A binder for this site on PRTRC system protein C, from Betaproteobacteria, faced a mixed chemical problem. A helix, a strand and their neighboring loops presented aromatic rings beside amides, hydroxyls and exposed backbone. Covering a ring is generally favorable, but covering a polar group costs it hydrogen bonds to water, which the binder must repay.

Target sequence: MKTETLIREFRYNGAKLADPSPTFSLQQVRDFYGNTYPEIVNAEIEGPEVAGNRNVYTFRRAVGTKG

Starting nanobody sequence: QVQLVETGGGLVQPGGSLRLSCTASGYTSDYYQDNWVRQAPGKGLEWLSGIGSRNGKIKYVDSVKGRFTISRDNAKNTLYLQMNSLQPDDTAVYFCARIEVSPSPKSTHVYWGQGTQVTVSS

The two are predicted to dock like this:
Amino acid sequence: MKTETLIREFRYNGAKLADPSPTFSLQQVRDFYGNTYPEIVNAEIEGPEVAGNRNVYTFRRAVGTKG
Amino acid sequence: QVQLVETGGGLVQPGGSLRLSCTASGYTSDYYQDNWVRQAPGKGLEWLSGIGSRNGKIKYVDSVKGRFTISRDNAKNTLYLQMNSLQPDDTAVYFCARIEVSPSPKSTHVYWGQGTQVTVSS
């Protein structure tokens, strides 16, 4: 059984982001949100952390990237 | 709930143009982003363009920049994609998608249309 069969949950800057499609890779989810949250495209992807029936992924701003 | 319905797909020759429409109905918040996404035969979903409801901010993926133009008519609650200089590799099902942002609790929801087929073939 793969951990991907749990419900995916995404978080960014305290917001809970809906999974746009279960077929999107984690990078595709990040990029999909790039117009809503312009800085998300540079975020690191952390996780998963299991919480109940969910795999929780967090997009976290990278510190020290070129700007 | 928001419902999205795409129209305007069809068969077009290489170099041709089409305008896709996506009409939204139902309730939505003031904070959303509308998007065009496509799925070519045998491929995954590819995000193409988005436009924000409040700031009108527009972005395009590089492969369509200069050929496709996203716009919205708020009076008709309709999103458009003007596609020019179409080539066979633009053949795909084109979907509109709306990201709705909620402030309390801070979260998003995504609504999808059913898709409209665009076929570019001589």

All structures and binding effects here came from computation rather than measurement. Numbering is sequential along each chain and follows no antibody scheme. Each variant was made from the best design so far, the template, and compared with it.

At the start, the binder's CDR1 and CDR2 loops met target helix residues G34, N35 and T36, while CDR3 ran along the strand and reached target F32 and Y33. Framework residues L45, W47 and W112 covered target F24, F32 and P20, respectively.

The prediction for K to F at position 59 was that binding went down. This CDR2 lysine had hydrogen-bonded to the backbone of target G34 and rested against target N35. Phenylalanine offers a rigid ring with no donor, but the variant could not be placed reliably, so its contacts were unknown.

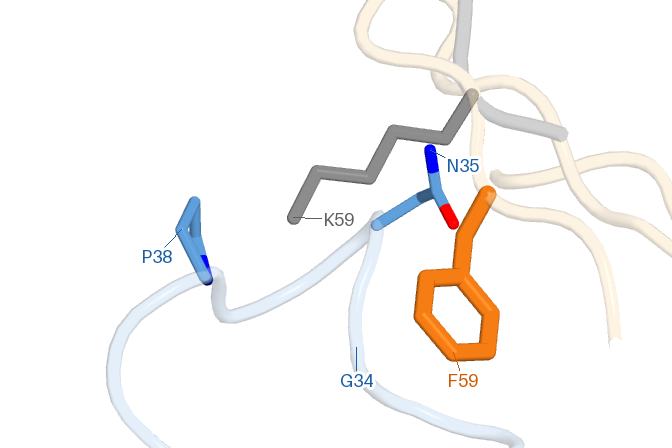
K to F at position 59, with the old side chain in gray, the new one in orange, and target G34, N35 and P38 in blue. Only one of the repeated predictions is pictured each time, with dashes for its possible hydrogen bonds; the discussion ignores those that don't recur across predictions.

Owing to V to M at position 110, the modelled complex weakened. Both side chains reached from CDR3 to target P20 and F32, but binder W112 lost its packing against P20. The longer methionine may have disturbed its neighbor while gaining no new partner.

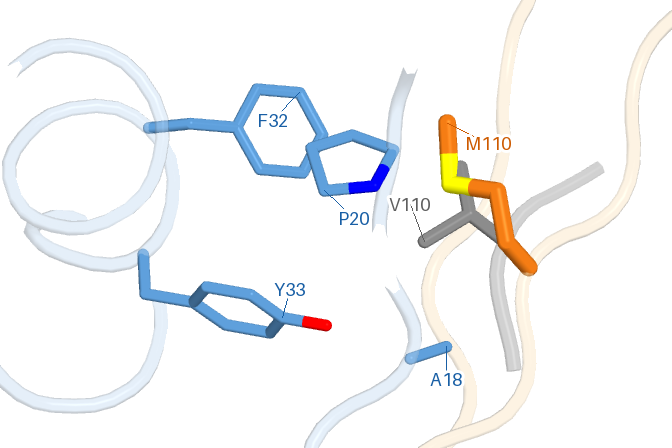
V to M at position 110, beside target P20 and F32.

K to Q at position 106 had essentially no effect on predicted binding. Glutamine traded contact with target G14 for a hydrogen bond to target Y37, keeping the contact with A15 and the backbone pairing with K16. That pairing needs no particular side chain, which may explain the tolerance. The template kept lysine.

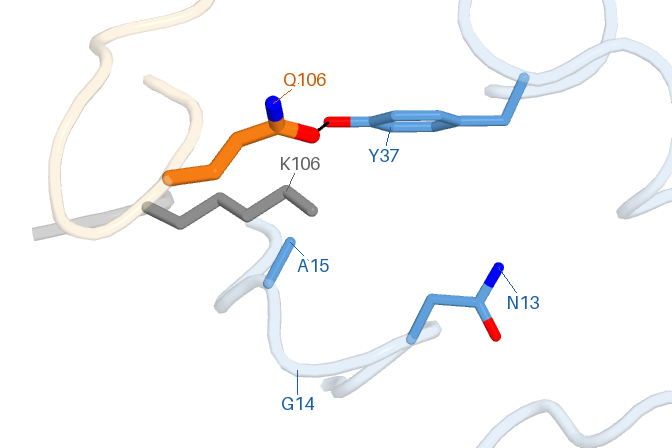
K to Q at position 106, with target G14, A15 and Y37.

For T to E at position 108, the computed call was that binding fell steeply. This CDR3 threonine had nestled among target L17, Y33 and Y37, hydrogen-bonding to Y33 and the backbones of K16 and A18. The variant had no dependable pose. A longer, charged side chain probably could not fit a niche suited to a methyl and a hydroxyl.

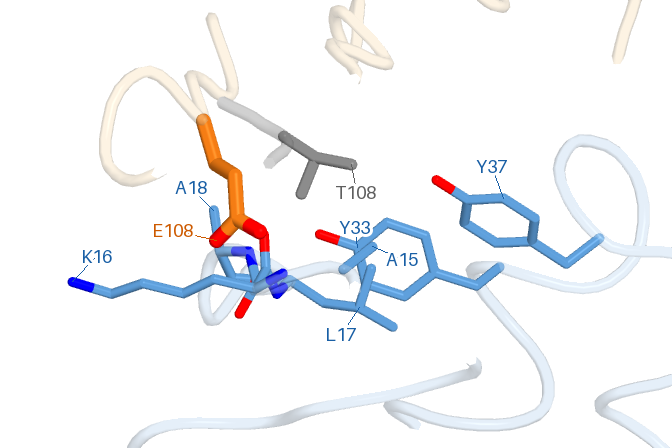
T to E at position 108, laid onto the template's pose among target L17, Y33 and Y37.

With N to S at binder position 35, the complex was expected to hold much as before. Both CDR1 side chains only grazed target F32, so exchanging one neutral polar group for another apparently mattered little. Asparagine stayed.

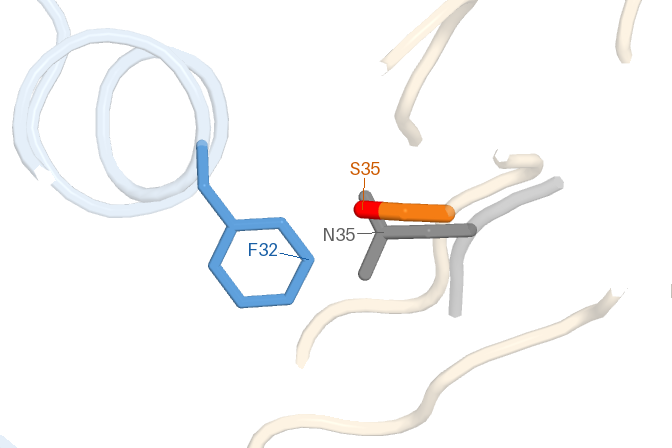
N to S at binder position 35, near target F32.

K to L at position 59 left predicted binding about the same. Leucine gave up the hydrogen bond to target G34 but lay against G34 and N35, and binder V37 gained contact with target F24. Aliphatic packing seemed able to stand in for the bond, though the swap was not kept.

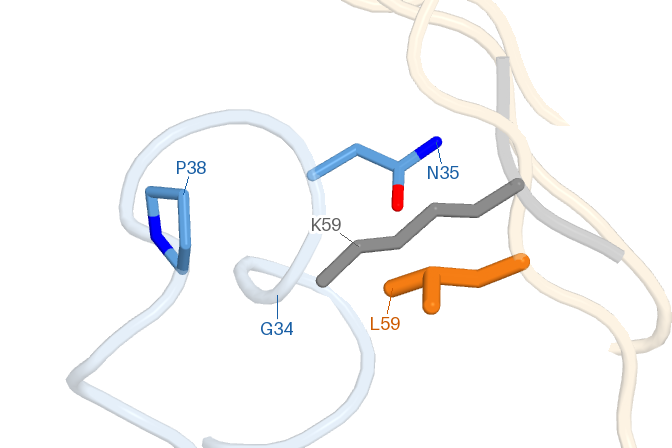
K to L at position 59, with target G34 and N35.

For S to L at position 29, G to S at position 50 and K to T at position 57, the prediction was that binding went up. In CDR2, S50 retained the backbone hydrogen bond to target N35 and added side-chain bonding and packing there. T57 packed against the same asparagine and bonded to it through the backbone, where lysine had only brushed it. Binder Q33 also gained a bond to the backbone of target F32, while position 29 made no lasting contact before or after. Fuller pairing of target N35, whose amide both donates and accepts, was a plausible cause, though no swap was tested alone. This variant became the template.

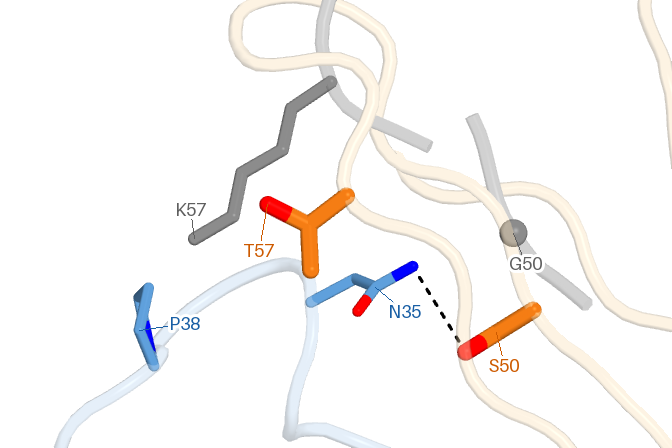
G to S at position 50 and K to T at position 57, with target N35 and P38.

Owing to N to D at binder position 35, the predicted complex weakened greatly. In the new template this asparagine leaned on target F32; with aspartate, no reliable pose emerged. The two are nearly the same size, which pointed to the cost of burying a negative charge against an aromatic ring.

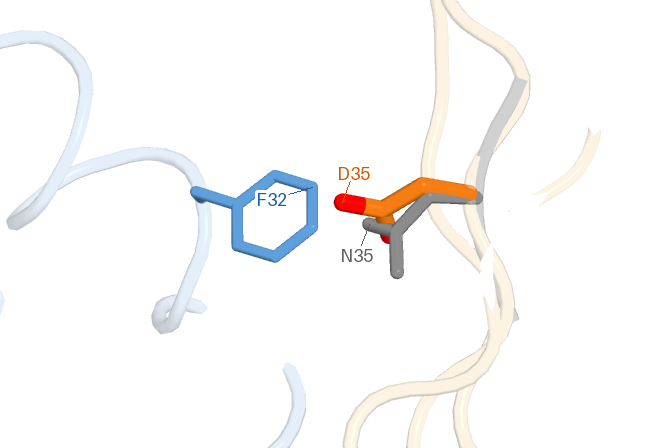
N to D at binder position 35, laid onto the template's pose beside target F32.

A to M at position 97 sharply weakened computed binding. From the base of CDR3, methionine pressed against target F32, which alanine had hardly reached. However, binder Q33 lost its bond to the F32 backbone, V110 lost contact with F32, and T57 lost its bond to target N35. The extra bulk probably pushed the helix out of position.

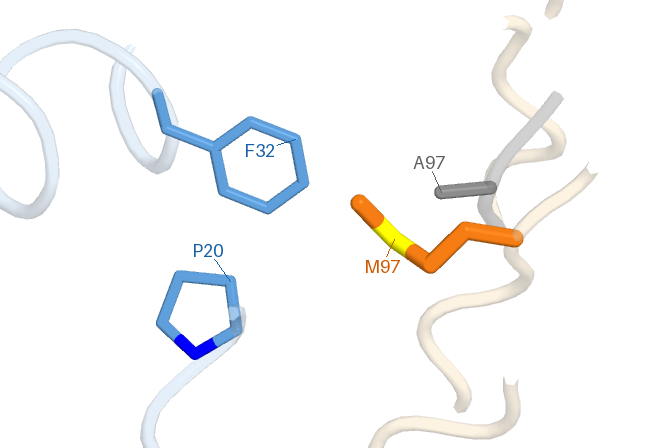
A to M at position 97, with target P20 and F32.

The computed call for K to Y at position 59 was that binding went down. Tyrosine lost both the hydrogen bond and the packing at target G34 and merely skimmed target N35. Together with phenylalanine, it suggested that rings fitted here less well than aliphatic chains.

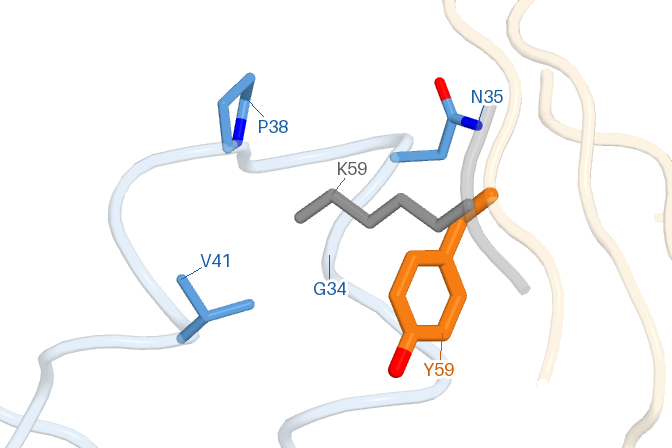
K to Y at position 59, with target G34, N35 and P38.

Owing to T to R at position 57, K to Y at position 59 and P to R at position 105, the modelled complex became much weaker. R57 kept the backbone bond to target N35 but lost threonine's packing. Y59 touched target N35 but not G34, and binder S107 came away from target K16. Position 105 had no stable contact either way. Tyrosine alone had cost less, so one or both arginines probably added to the loss.

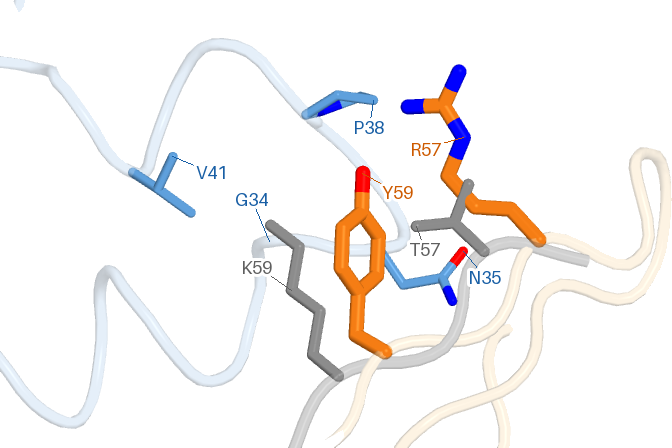
T to R at position 57 and K to Y at position 59, with target G34, N35 and P38.

V to L at position 110 greatly weakened predicted binding. Leucine still touched target P20 and F32, while binder W112 lost its hydrogen bond to the P20 backbone. These contacts alone did not explain so large a drop.

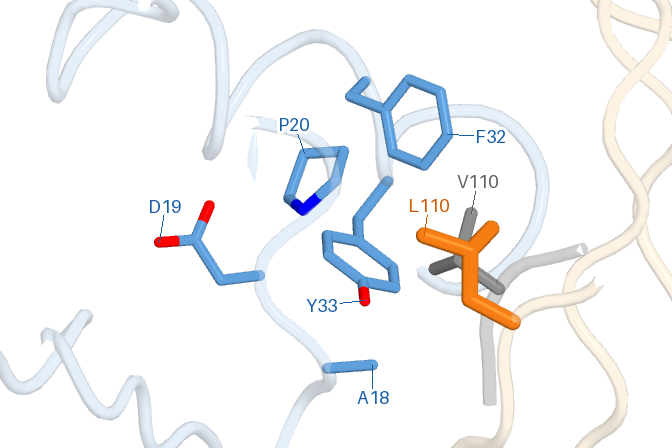
V to L at position 110, beside target P20 and F32.

For Q to R at position 33, K to R at position 59 and K to S at position 106, the prediction was that binding fell steeply. Binder Q33 had hydrogen-bonded to the backbones of target F32, N35 and T36 and to the T36 side chain, while K59 held the helix and K106 the strand. The variant could not be positioned with confidence. Losing the glutamine's network was a reasonable suspect, but the swaps could not be separated.

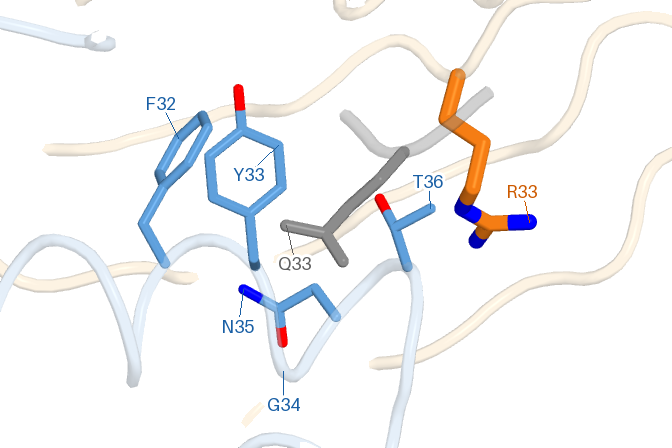
Q to R at binder position 33, with target F32, N35 and T36.

With V to I at position 110, the modelled complex held about as before, and the template kept valine. Isoleucine retained target P20 and F32 and also reached A18. Binder W112 lost its bond to P20 here too, so that loss could hardly account for the leucine result alone. Shape seemed more important: valine and isoleucine branch at the beta carbon, whereas leucine and methionine do not.

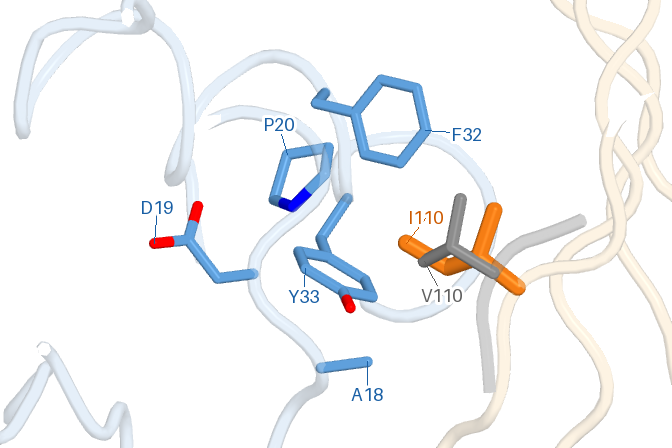
V to I at position 110, with target A18, P20 and F32.

Q to S at position 33, I to F at position 99 and V to L at position 101 together weakened expected binding severely, leaving no trustworthy pose. Serine was probably too short to replace glutamine's bonds to the helix, and phenylalanine may have crowded target F32 and Y33, where isoleucine had fitted. V101 had only grazed target T36 and Y37. No single swap could be blamed.

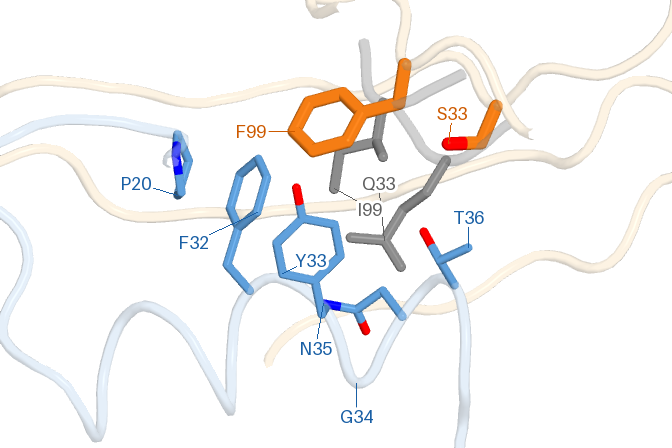
Q to S at position 33 and I to F at position 99, with target F32, Y33 and T36.

The computed call for N to E at binder position 35 was that binding went far down. Asparagine had rested on target F32, and the glutamate variant's placement was uncertain. Both acids had now been costly where serine was tolerated on the earlier template, strengthening the case against negative charge here.

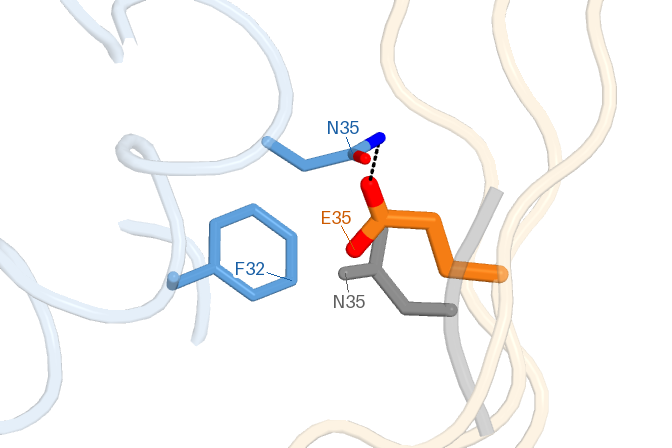
N to E at binder position 35, with target F32 and N35.

Owing to G to Y at position 52, the predicted complex strengthened. This CDR2 glycine had scarcely touched target N35, whereas tyrosine lay against target T36. The ring probably covered unused helix surface, outweighing the loss of binder V110's contact with target F32. The swap joined the template.

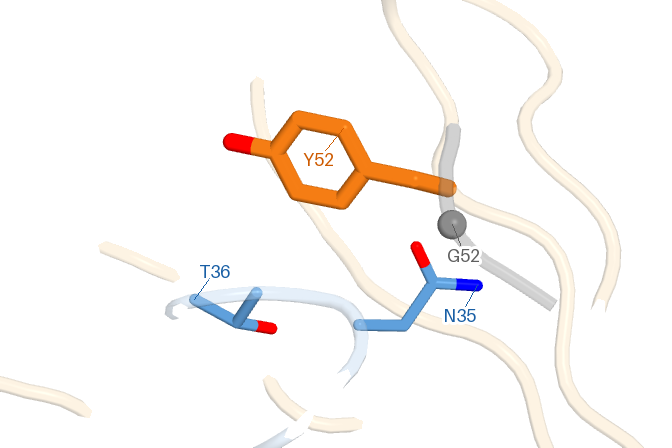
G to Y at position 52, with target N35 and T36.

H to S at position 109 improved computed binding, and this swap was also kept. Both CDR3 residues made only glancing contact with target A18, so the contacts did not explain the gain.

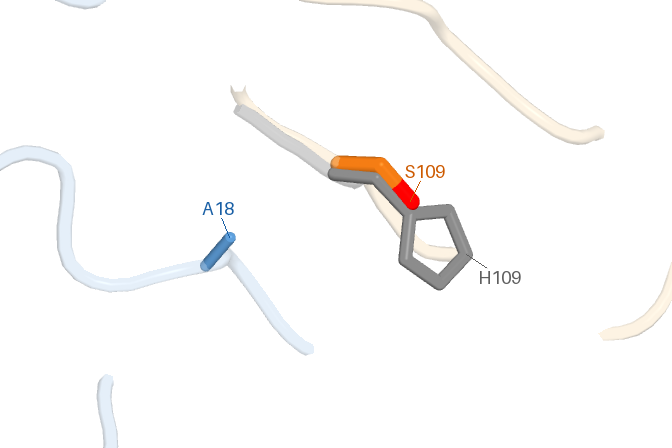
H to S at position 109, near target A18.

That variant was the best overall, carrying L29, S50, Y52, T57 and S109. Its interface was modelled with confidence, and it was predicted to bind far better than the start.

Final sequence: QVQLVETGGGLVQPGGSLRLSCTASGYTLDYYQDNWVRQAPGKGLEWLSSIYSRNGTIKYVDSVKGRFTISRDNAKNTLYLQMNSLQPDDTAVYFCARIEVSPSPKSTSVYWGQGTQVTVSS

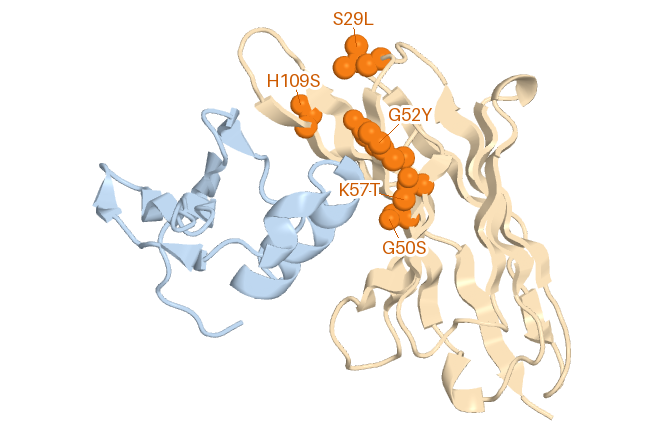
The whole final complex, with the target in pale blue, the binder in pale orange and side chains that differ from the start as orange spheres.

At the target helix, the predictions favored neutral hydrogen-bonding partners: glutamine at binder position 33 for the backbone and T36, and small polar residues at 50 and 57, introduced together, for target N35. They also favored tyrosine at 52 against T36, and lysine or leucine at 59. Along the strand, they favored backbone pairing with target K16 from positions 106 and 108, threonine at 108 and, for unclear reasons, serine at 109. Binder L45, W47, I99 and W112 covered the nonpolar surface of target P20, F24, F32 and Y33, alongside a beta-branched residue at 110. The predictions argued against acids at binder positions 35 and 108, aromatic rings at 59, methionine's bulk at 97, and leucine or methionine at 110.